A tyrosine on a helix is the landmark of this site on the target, the sigma-70 subunit of RNA polymerase from Flavobacteriaceae. Its ring offers a broad nonpolar face, and its hydroxyl can form hydrogen bonds. The binder is a nanobody, numbered sequentially along its chain rather than by an antibody scheme. Nothing here has been made or tested: structures and outcomes alike are computed.

Target: MKNKDKEIDTKLILDYQSGKSSAFIVLVKRWHVGFCKLACFYVKDRDVAKDIAQESWTIIYNKLEDLKDPMKFKSWAISIVTRRAIDFLRAQEREQKRKIEYQALVSNNQDETEGDREEIKRILLQEIQKLSSDHQQVLQLFYVESYSLKEIGNTLGISVGTTKSRLFHAREQLKKVILKYRKNGRI

Starting nanobody: QVQLVESGGGVVQPGRSLRLSCAASGSIILIFTMGWYRQAPGKQRELVASIFALDDSTNYADSVKGRFTISRDNSKNTMYLQMNSLKPEDTAVYYCYAKALSGGGGGGARAEVYWGQGTQVTVSS

Here is the predicted structure of the unmutated complex.
Amino acid sequence: MKNKDKEIDTKLILDYQSGKSSAFIVLVKRWHVGFCKLACFYVKDRDVAKDIAQESWTIIYNKLEDLKDPMKFKSWAISIVTRRAIDFLRAQEREQKRKIEYQALVSNNQDETEGDREEIKRILLQEIQKLSSDHQQVLQLFYVESYSLKEIGNTLGISVGTTKSRLFHAREQLKKVILKYRKNGRI
Amino acid sequence: QVQLVESGGGVVQPGRSLRLSCAASGSIILIFTMGWYRQAPGKQRELVASIFALDDSTNYADSVKGRFTISRDNSKNTMYLQMNSLKPEDTAVYYCYAKALSGGGGGGARAEVYWGQGTQVTVSS
Repeated sequence: MKNKDKEIDTKLILDYQSGKSSAFIVLVKRWHVGFCKLACFYVKDRDVAKDIAQESWTIIYNKLEDLKDPMKFKSWAISIVTRRAIDFLRAQEREQKRKIEYQALVSNNQDETEGDREEIKRILLQEIQKLSSDHQQVLQLFYVESYSLKEIGNTLGISVGTTKSRLFHAREQLKKVILKYRKNGRI
Repeated sequence: QVQLVESGGGVVQPGRSLRLSCAASGSIILIFTMGWYRQAPGKQRELVASIFALDDSTNYADSVKGRFTISRDNSKNTMYLQMNSLKPEDTAVYYCYAKALSGGGGGGARAEVYWGQGTQVTVSS
């Protein structure tokens, strides 16, 4: 529970709206490192994460007047950073799919000699990426950001019940993939 | 828009020091990065040093590590490059750059890279 952060952010946003432009820089300094870490959780690259955070601040600045409730700044801003990181991953996935399709046209053998423990990890990451963006978002907010179900609902504009349902379905889908792999052996 | 003005260049003897300054002005909302590139005649432009404004982390080209120091004023409008133990191979035009969010409110702000006009540094006997 971070009521102090909400009060500080609300005052900074109100100051900015009243013409104190320096309040935006203070808001940036409060959250920037956290946004870089959030982006880096998704993209696993510090330089890309910095670019995502910078792009996110541009979007935040341009949309800050549209934020109806300044007390919701954290959840709102985190959703922007998260969407930019996921968009990057989707663009990267599309490029990787094009590579795989080209390699299949050129070669018919894709055998790997890497360890099986890395294969299970790769399969899980691939399955997470196949989940809808809605499912990926609730998993990240709940397990990585430690958001409550209410905070997730507020961030995504959905009910607590919908949040619970999405978490359940996302976990069940990943559980089925893990169980299938373990019961049937390696793929 | 954002304007960058360099100063502090000149002609010096090997082993001496210079301090370059870069003043940023204009409709600046937020500076992400400031830094220095240099270009000698007939050579490619190269990064010399950069500073990330939000956490003050720095990056230096190997050729200047230990000799050059990048810093910023607390006002965040001016950046400096202290160049010690200058060598003839440091002779170049030095360009200030900044990556910054600029422009007006109401959805018109953009993140862009800005360059100064350059300042000549000549290290010769």

The tyrosine is the target's Y61. Its largely helical site includes nonpolar F24, I25, V28 and W57, along with polar D51, Q54, E55, T58 and N62. The nanobody meets it mainly through the CDR1 and CDR3 loops. Each step alters the incumbent, the best design so far, and is compared with it.

## Step 1: G103R

G103, in the binder's CDR3, has no lasting contact with the target. With arginine there, the design is predicted to bind about as well as before. R103 forms a hydrogen bond to the target's Y61, but such a bond may do little more than replace one with water. The change is not kept.

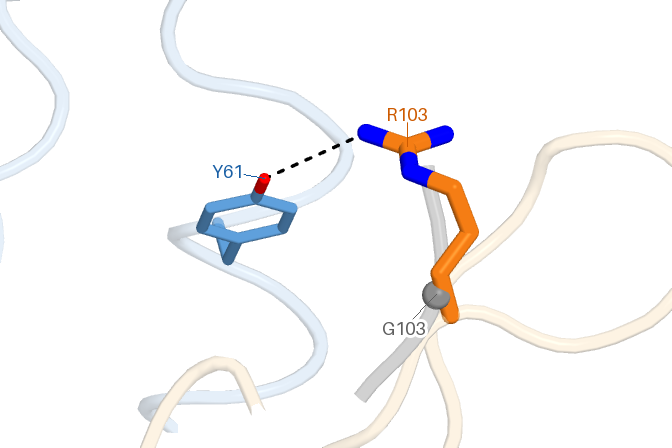
G103R near the target's Y61, with the old side chain in gray, the new one in orange and target residues in blue. The close-ups each come from a single predicted structure, whose polar contacts are dashed; the discussion ignores those that don't recur across predictions.

## Step 2: I29K

I29, in CDR1, rests against the target's F24 and Y61. Lysine is expected to hurt binding badly. The variant cannot be placed reliably on the target, so its contacts are unknown. A charged group is probably a poor substitute for a branched hydrocarbon beside these rings. I29 stays.

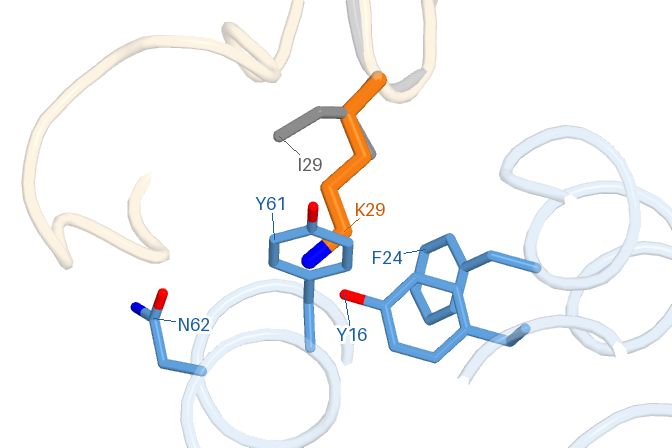
I29K laid onto the earlier design's pose, with the target's Y16, F24, Y61 and N62.

## Step 3: A111R

A111, in CDR3, only grazes the target's T58. The arginine variant is expected to be a stronger binder and becomes the incumbent. R111 forms a salt bridge with the target's D51, hydrogen-bonds to that residue's backbone, and both touches and hydrogen-bonds to Q54. The longer side chain apparently reaches surface that alanine leaves unused.

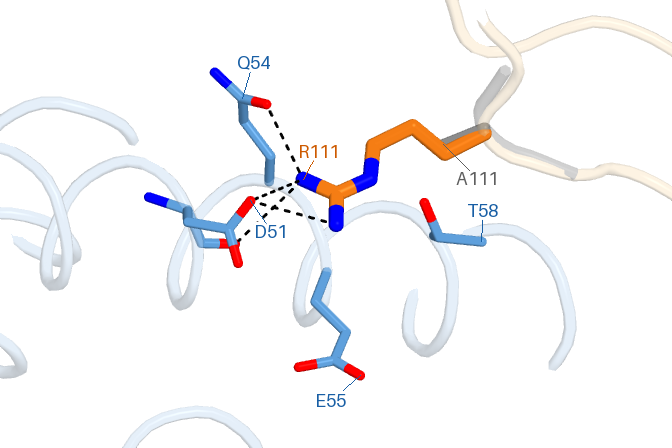
A111R with the target's D51, Q54, E55 and T58.

## Step 4: L30F/G106L

L30, in CDR1, contacts the target's V28, while G106, in CDR3, just brushes E65. Together the changes are predicted to impair binding severely. F30 touches the target's I25 and V28, and L106 finds no stable partner. Elsewhere contacts shuffle, with R111 losing its bond to the target's D51 backbone. The ring may be too bulky, or the loop may need glycine's flexibility; the pair cannot tell us which. Both are discarded.

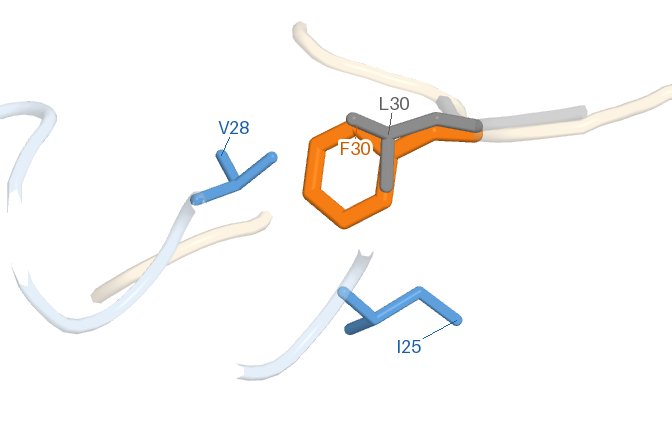
L30F beside the target's I25 and V28, with the old binder laid onto the new pose.

## Step 5: I29M

We return to I29 and its contacts with the target's F24 and Y61. The methionine variant is predicted to bind worse. M29 keeps Y61 but loses F24. Since methionine is also nonpolar, shape seems to matter as well as chemistry, with branched isoleucine fitting both rings better. The incumbent stands.

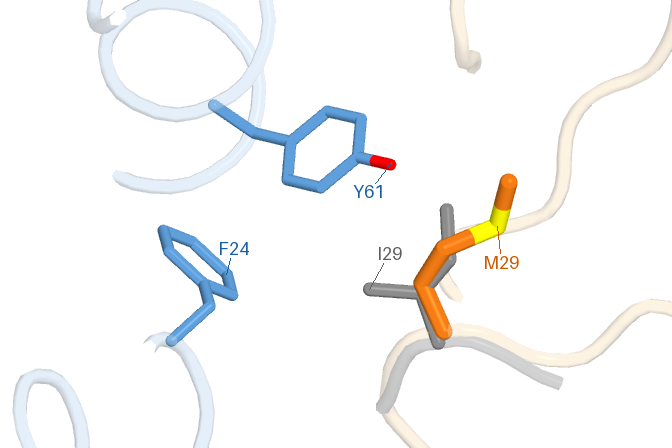
I29M with the target's F24 and Y61.

## Step 6: G108T

G108, in CDR3, lies at the very edge of contact with the target's N62. Threonine is expected to neither help nor hurt. T108 hardly reaches N62 either, so it probably adds too little to matter, and it is not adopted.

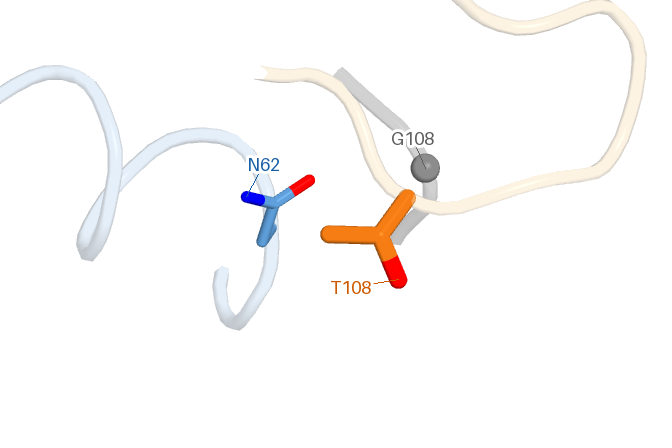
G108T near the target's N62.

## Step 7: G103R/R111L

G103 has no regular partner, whereas R111 engages the target's D51 and Q54. The pair is predicted to improve binding, and both changes enter the incumbent. R103 hydrogen-bonds to the target's Y61, and L111 gives up the salt bridge to lie against Q54 and E55. The pose shifts: the binder's L30, F52 and L54 gain the target's I25, H32 and K29 respectively, while F52 leaves K50.

Even polar residues have carbon stems that a leucine can cover, which may explain why the salt bridge is dispensable. G103R made no difference in step 1, but R111L is never tried alone, so the credit belongs to the pair.

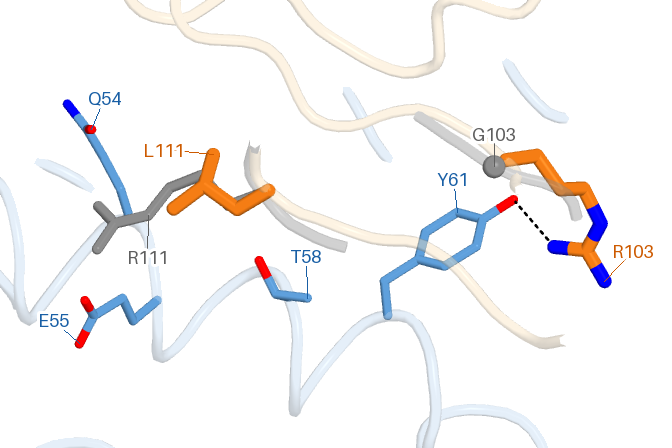
R111L and G103R with the target's Q54, E55, T58 and Y61, the old binder laid onto the new pose.

## Step 8: G108R

G108 still makes only glancing contact with the target's N62. Arginine is expected to help, and it is carried forward. R108 lies against N62 with no new salt bridge, suggesting that its length supplies contact that glycine and threonine cannot.

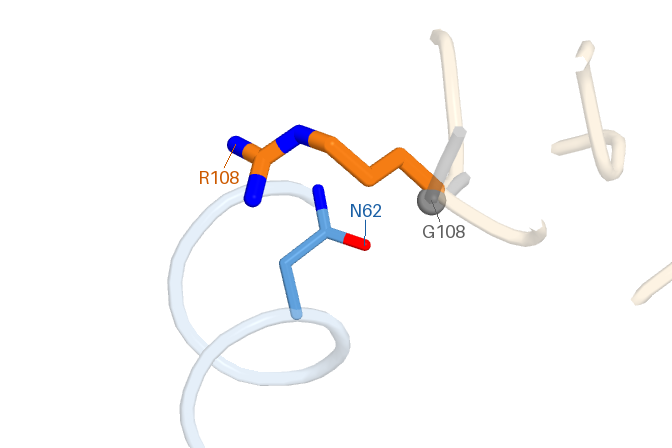
G108R with the target's N62.

## Step 9: R110A

R110, in CDR3, scarcely meets the target's T58. Trimming it to alanine leaves predicted binding about the same. A110 is equally marginal, so the long, charged side chain appears to contribute little. The incumbent is unchanged.

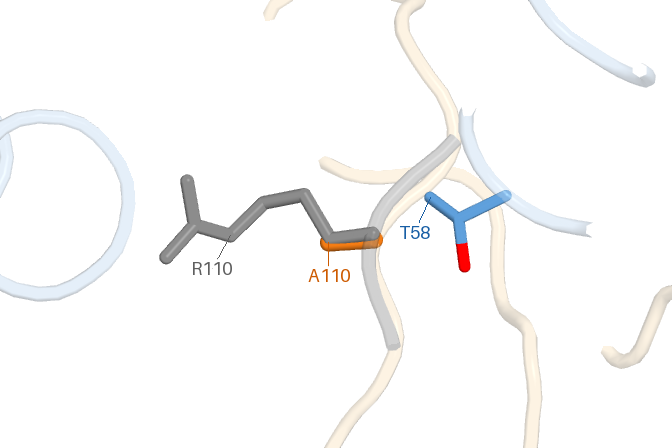
R110A near the target's T58.

## Step 10: R110F

The same R110, on the fringe of the target's T58, now becomes phenylalanine. This variant is expected to be neither a stronger nor a weaker binder. The ring also just skims T58. With charged, small and aromatic residues performing alike, the position probably lies outside the working interface. R110 remains.

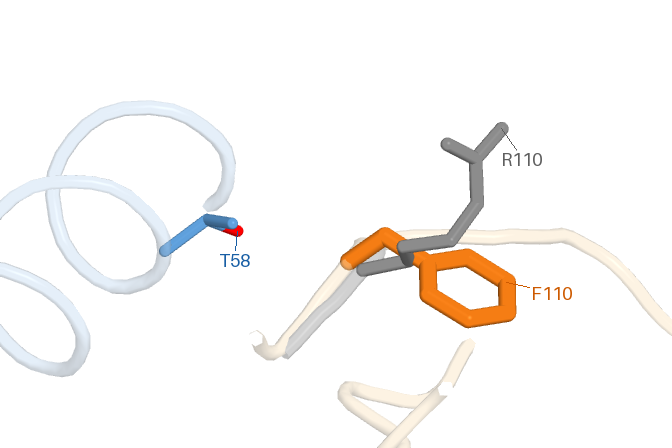
R110F near the target's T58, with the old binder laid onto the new pose.

## Step 11: R108Q/L111Y

R108 contacts the target's N62, and L111 covers Q54 and E55. The double variant is expected to be a weaker binder and is dropped. Q108 keeps its contact and adds a hydrogen bond to N62. Y111 keeps both of its contacts, hydrogen-bonds to the target's D51 and Q54, and reaches S159.

However, the binder's K99 loses its hydrogen bond and packing with Q54. The tyrosine may be displacing a useful interaction, although the two changes cannot be separated. Added hydrogen bonds do not guarantee a better prediction.

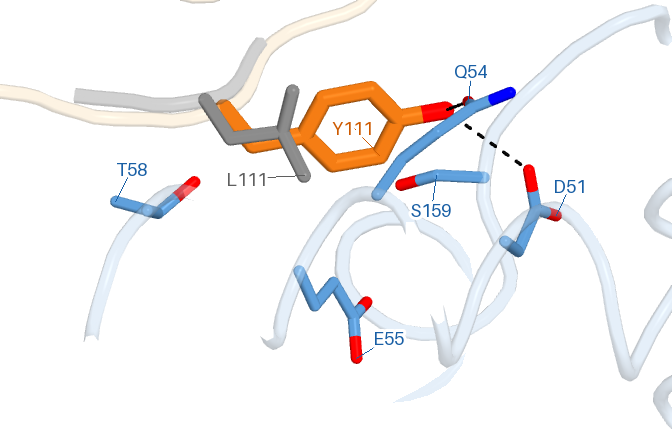
L111Y with the target's D51, Q54, E55, T58 and S159, the old binder laid onto the new pose.

## Step 12: F32W

F32, in CDR1, sits against the target's Q54 and W57. With tryptophan the nanobody is predicted to bind better, giving a new incumbent. W32 retains both partners and extends to the target's V28 and H32, so the larger ring system plausibly fills spare room between helices. The binder's L54 lets go of V28, and its framework residue Q44 picks up the target's T155.

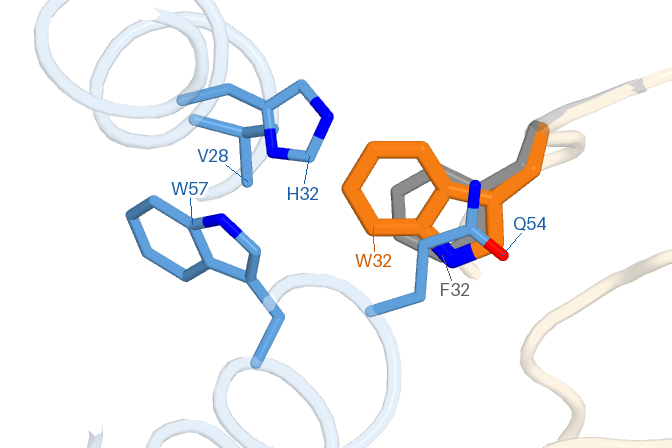
F32W with the target's V28, H32, Q54 and W57, the old binder laid onto the new pose.

## Step 13: W32F/L111I

W32 spans the target's V28, H32, Q54 and W57, while L111 contacts Q54 and E55. These changes are expected to hurt a great deal. F32 no longer reaches V28 or H32, and I111 loses E55. Undoing step 12 probably accounts for part of the loss. Isoleucine's branch near the backbone may add to it, but that share is not isolated. Neither change is kept.

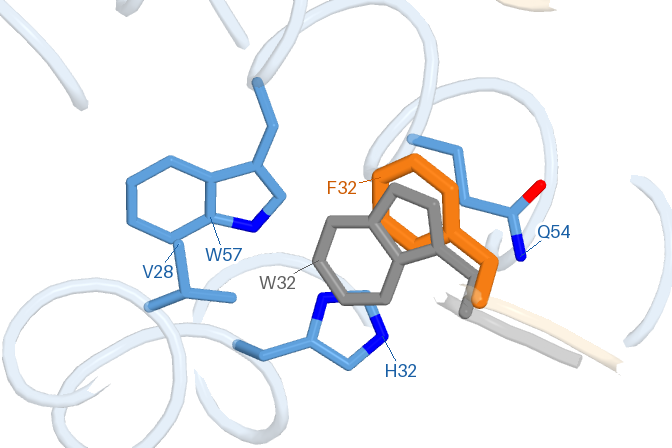
W32F with the target's V28, H32, Q54 and W57.

## Step 14: A109G/R110A

A109, in CDR3, touches the target's Y61 and makes a backbone hydrogen bond to N62; R110 is only loosely in touch with T58. The variant is predicted to bind much like the incumbent, which stays. G109 loses the Y61 contact but preserves the hydrogen bond, and A110 remains peripheral. Neither side chain seems essential.

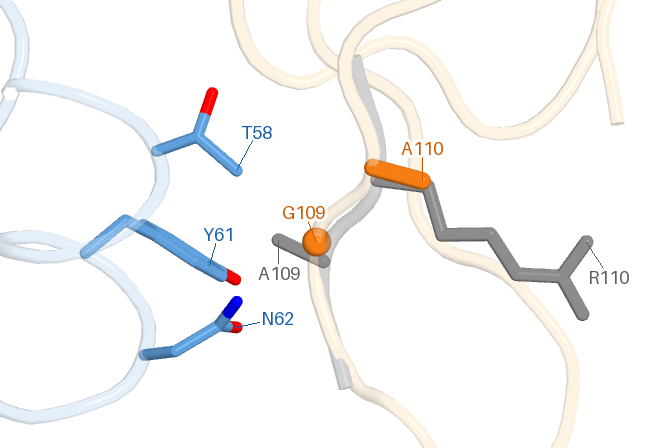
A109G and R110A with the target's T58, Y61 and N62.

## Step 15: A109N

A109, with its Y61 contact and backbone bond to the target's N62, now becomes asparagine. This is predicted to impair binding. N109 keeps both interactions and adds another hydrogen bond to N62. Yet the binder's R108 loses N62, L101 loses the target's F24, and Q44 loses T155. The larger side chain may unsettle its neighbours in the loop, so alanine is retained.

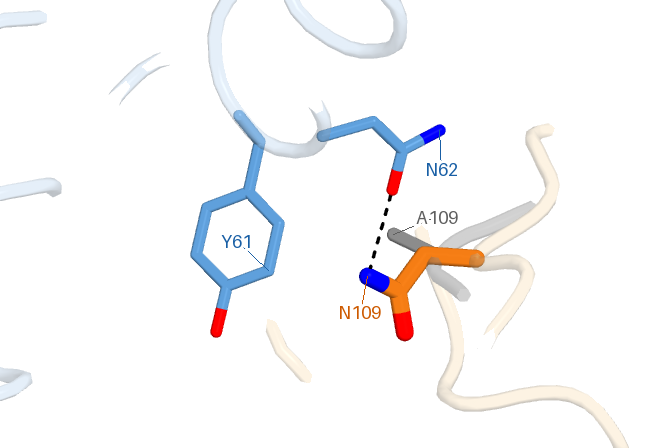
A109N with the target's Y61 and N62.

## Step 16: K99R/A109G

K99, in CDR3, forms a salt bridge with the target's D51 and a hydrogen bond to Q54, while A109 meets Y61 and N62. The pair is expected to make little difference to binding and is not adopted. R99 reproduces both of lysine's interactions, suggesting that either basic residue serves. G109 keeps only the backbone bond. The binder's R103 also loses its hydrogen bond to the target's Y61, without evident cost.

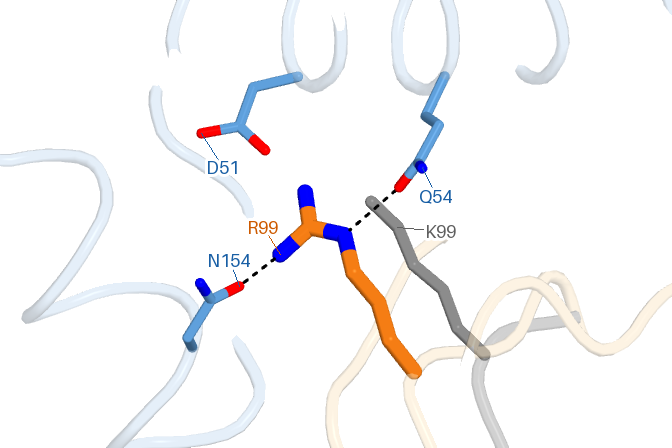
K99R with the target's D51, Q54 and N154.

## Step 17: L30S

L30 now lies across the target's I25 and V28. The serine variant is expected to be a far weaker binder. S30 holds no consistent contact, and the binder's I29 and L101 both lose the target's F24. A new hydrogen bond from the binder's Y37 to the target's N154 backbone does not compensate. Leucine probably helps seat the whole nonpolar cluster, and it stays.

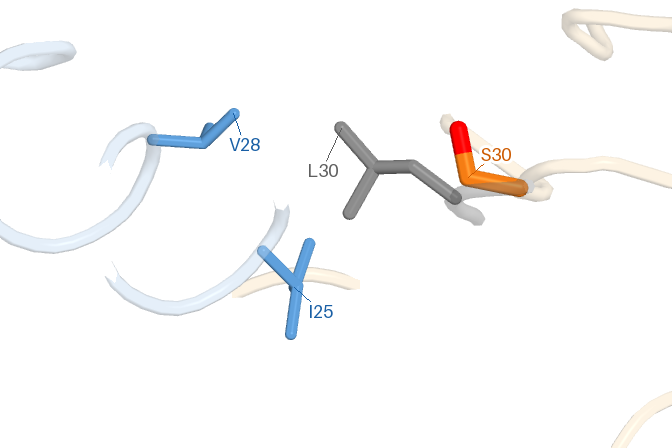
L30S with the target's I25 and V28.

## Step 18: A109G

Here A109, which contacts the target's Y61 and N62, changes alone. Glycine is predicted to bind about equally well, so the incumbent holds. The backbone bond to N62 survives, while the Y61 contact and the one between the binder's Q44 and the target's T155 disappear. Both therefore look dispensable.

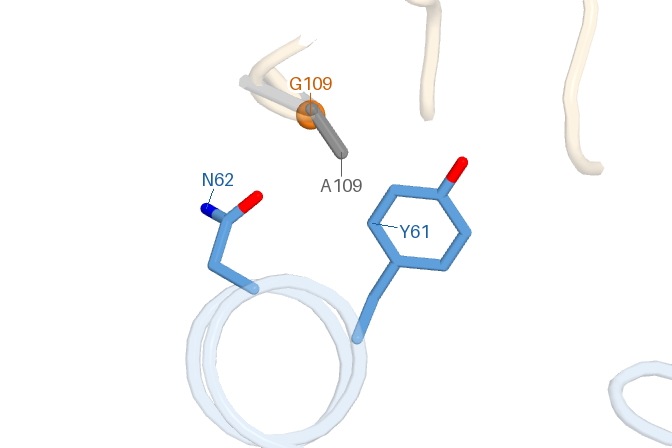
A109G with the target's Y61 and N62.

The best design overall comes from step 12. It differs from the start by F32W/G103R/G108R/A111L and is predicted to bind far better, with a confidently modelled interface.

Final nanobody: QVQLVESGGGVVQPGRSLRLSCAASGSIILIWTMGWYRQAPGKQRELVASIFALDDSTNYADSVKGRFTISRDNSKNTMYLQMNSLKPEDTAVYYCYAKALSRGGGGRARLEVYWGQGTQVTVSS

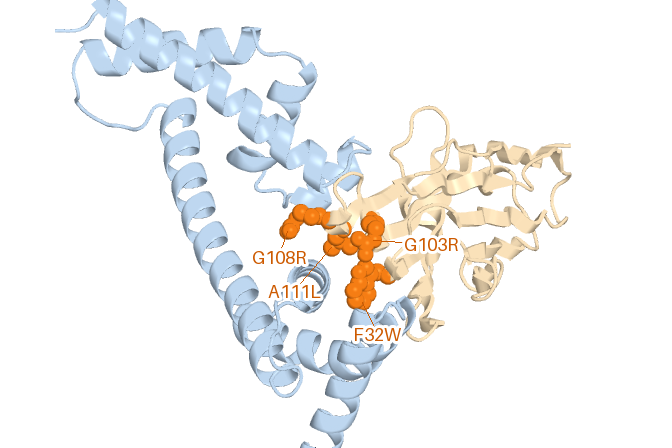
The final complex, with the target in pale blue, the binder in pale orange and side chains that differ from the start as orange spheres.

The predictions favor, above all, well-fitted nonpolar side chains in the binder's CDR1: isoleucine at 29 against the target's F24 and Y61, leucine at 30 over I25 and V28, and tryptophan at 32 spanning V28, H32, Q54 and W57. The binder's L101 adjoins this cluster, though it is never varied.

In CDR3 they favor a basic residue at 99 facing the target's D51, a long arginine at 108 against N62, and alanine or glycine at 109, whose backbone bonds to N62. Leucine at 111, over the target's Q54 and E55, does well in company with arginine at 103. Position 110 tolerates everything tried.

They disfavor lysine or methionine at the binder's position 29, serine at 30 and asparagine at 109, as well as extra hydrogen bonds that come at the expense of existing packing.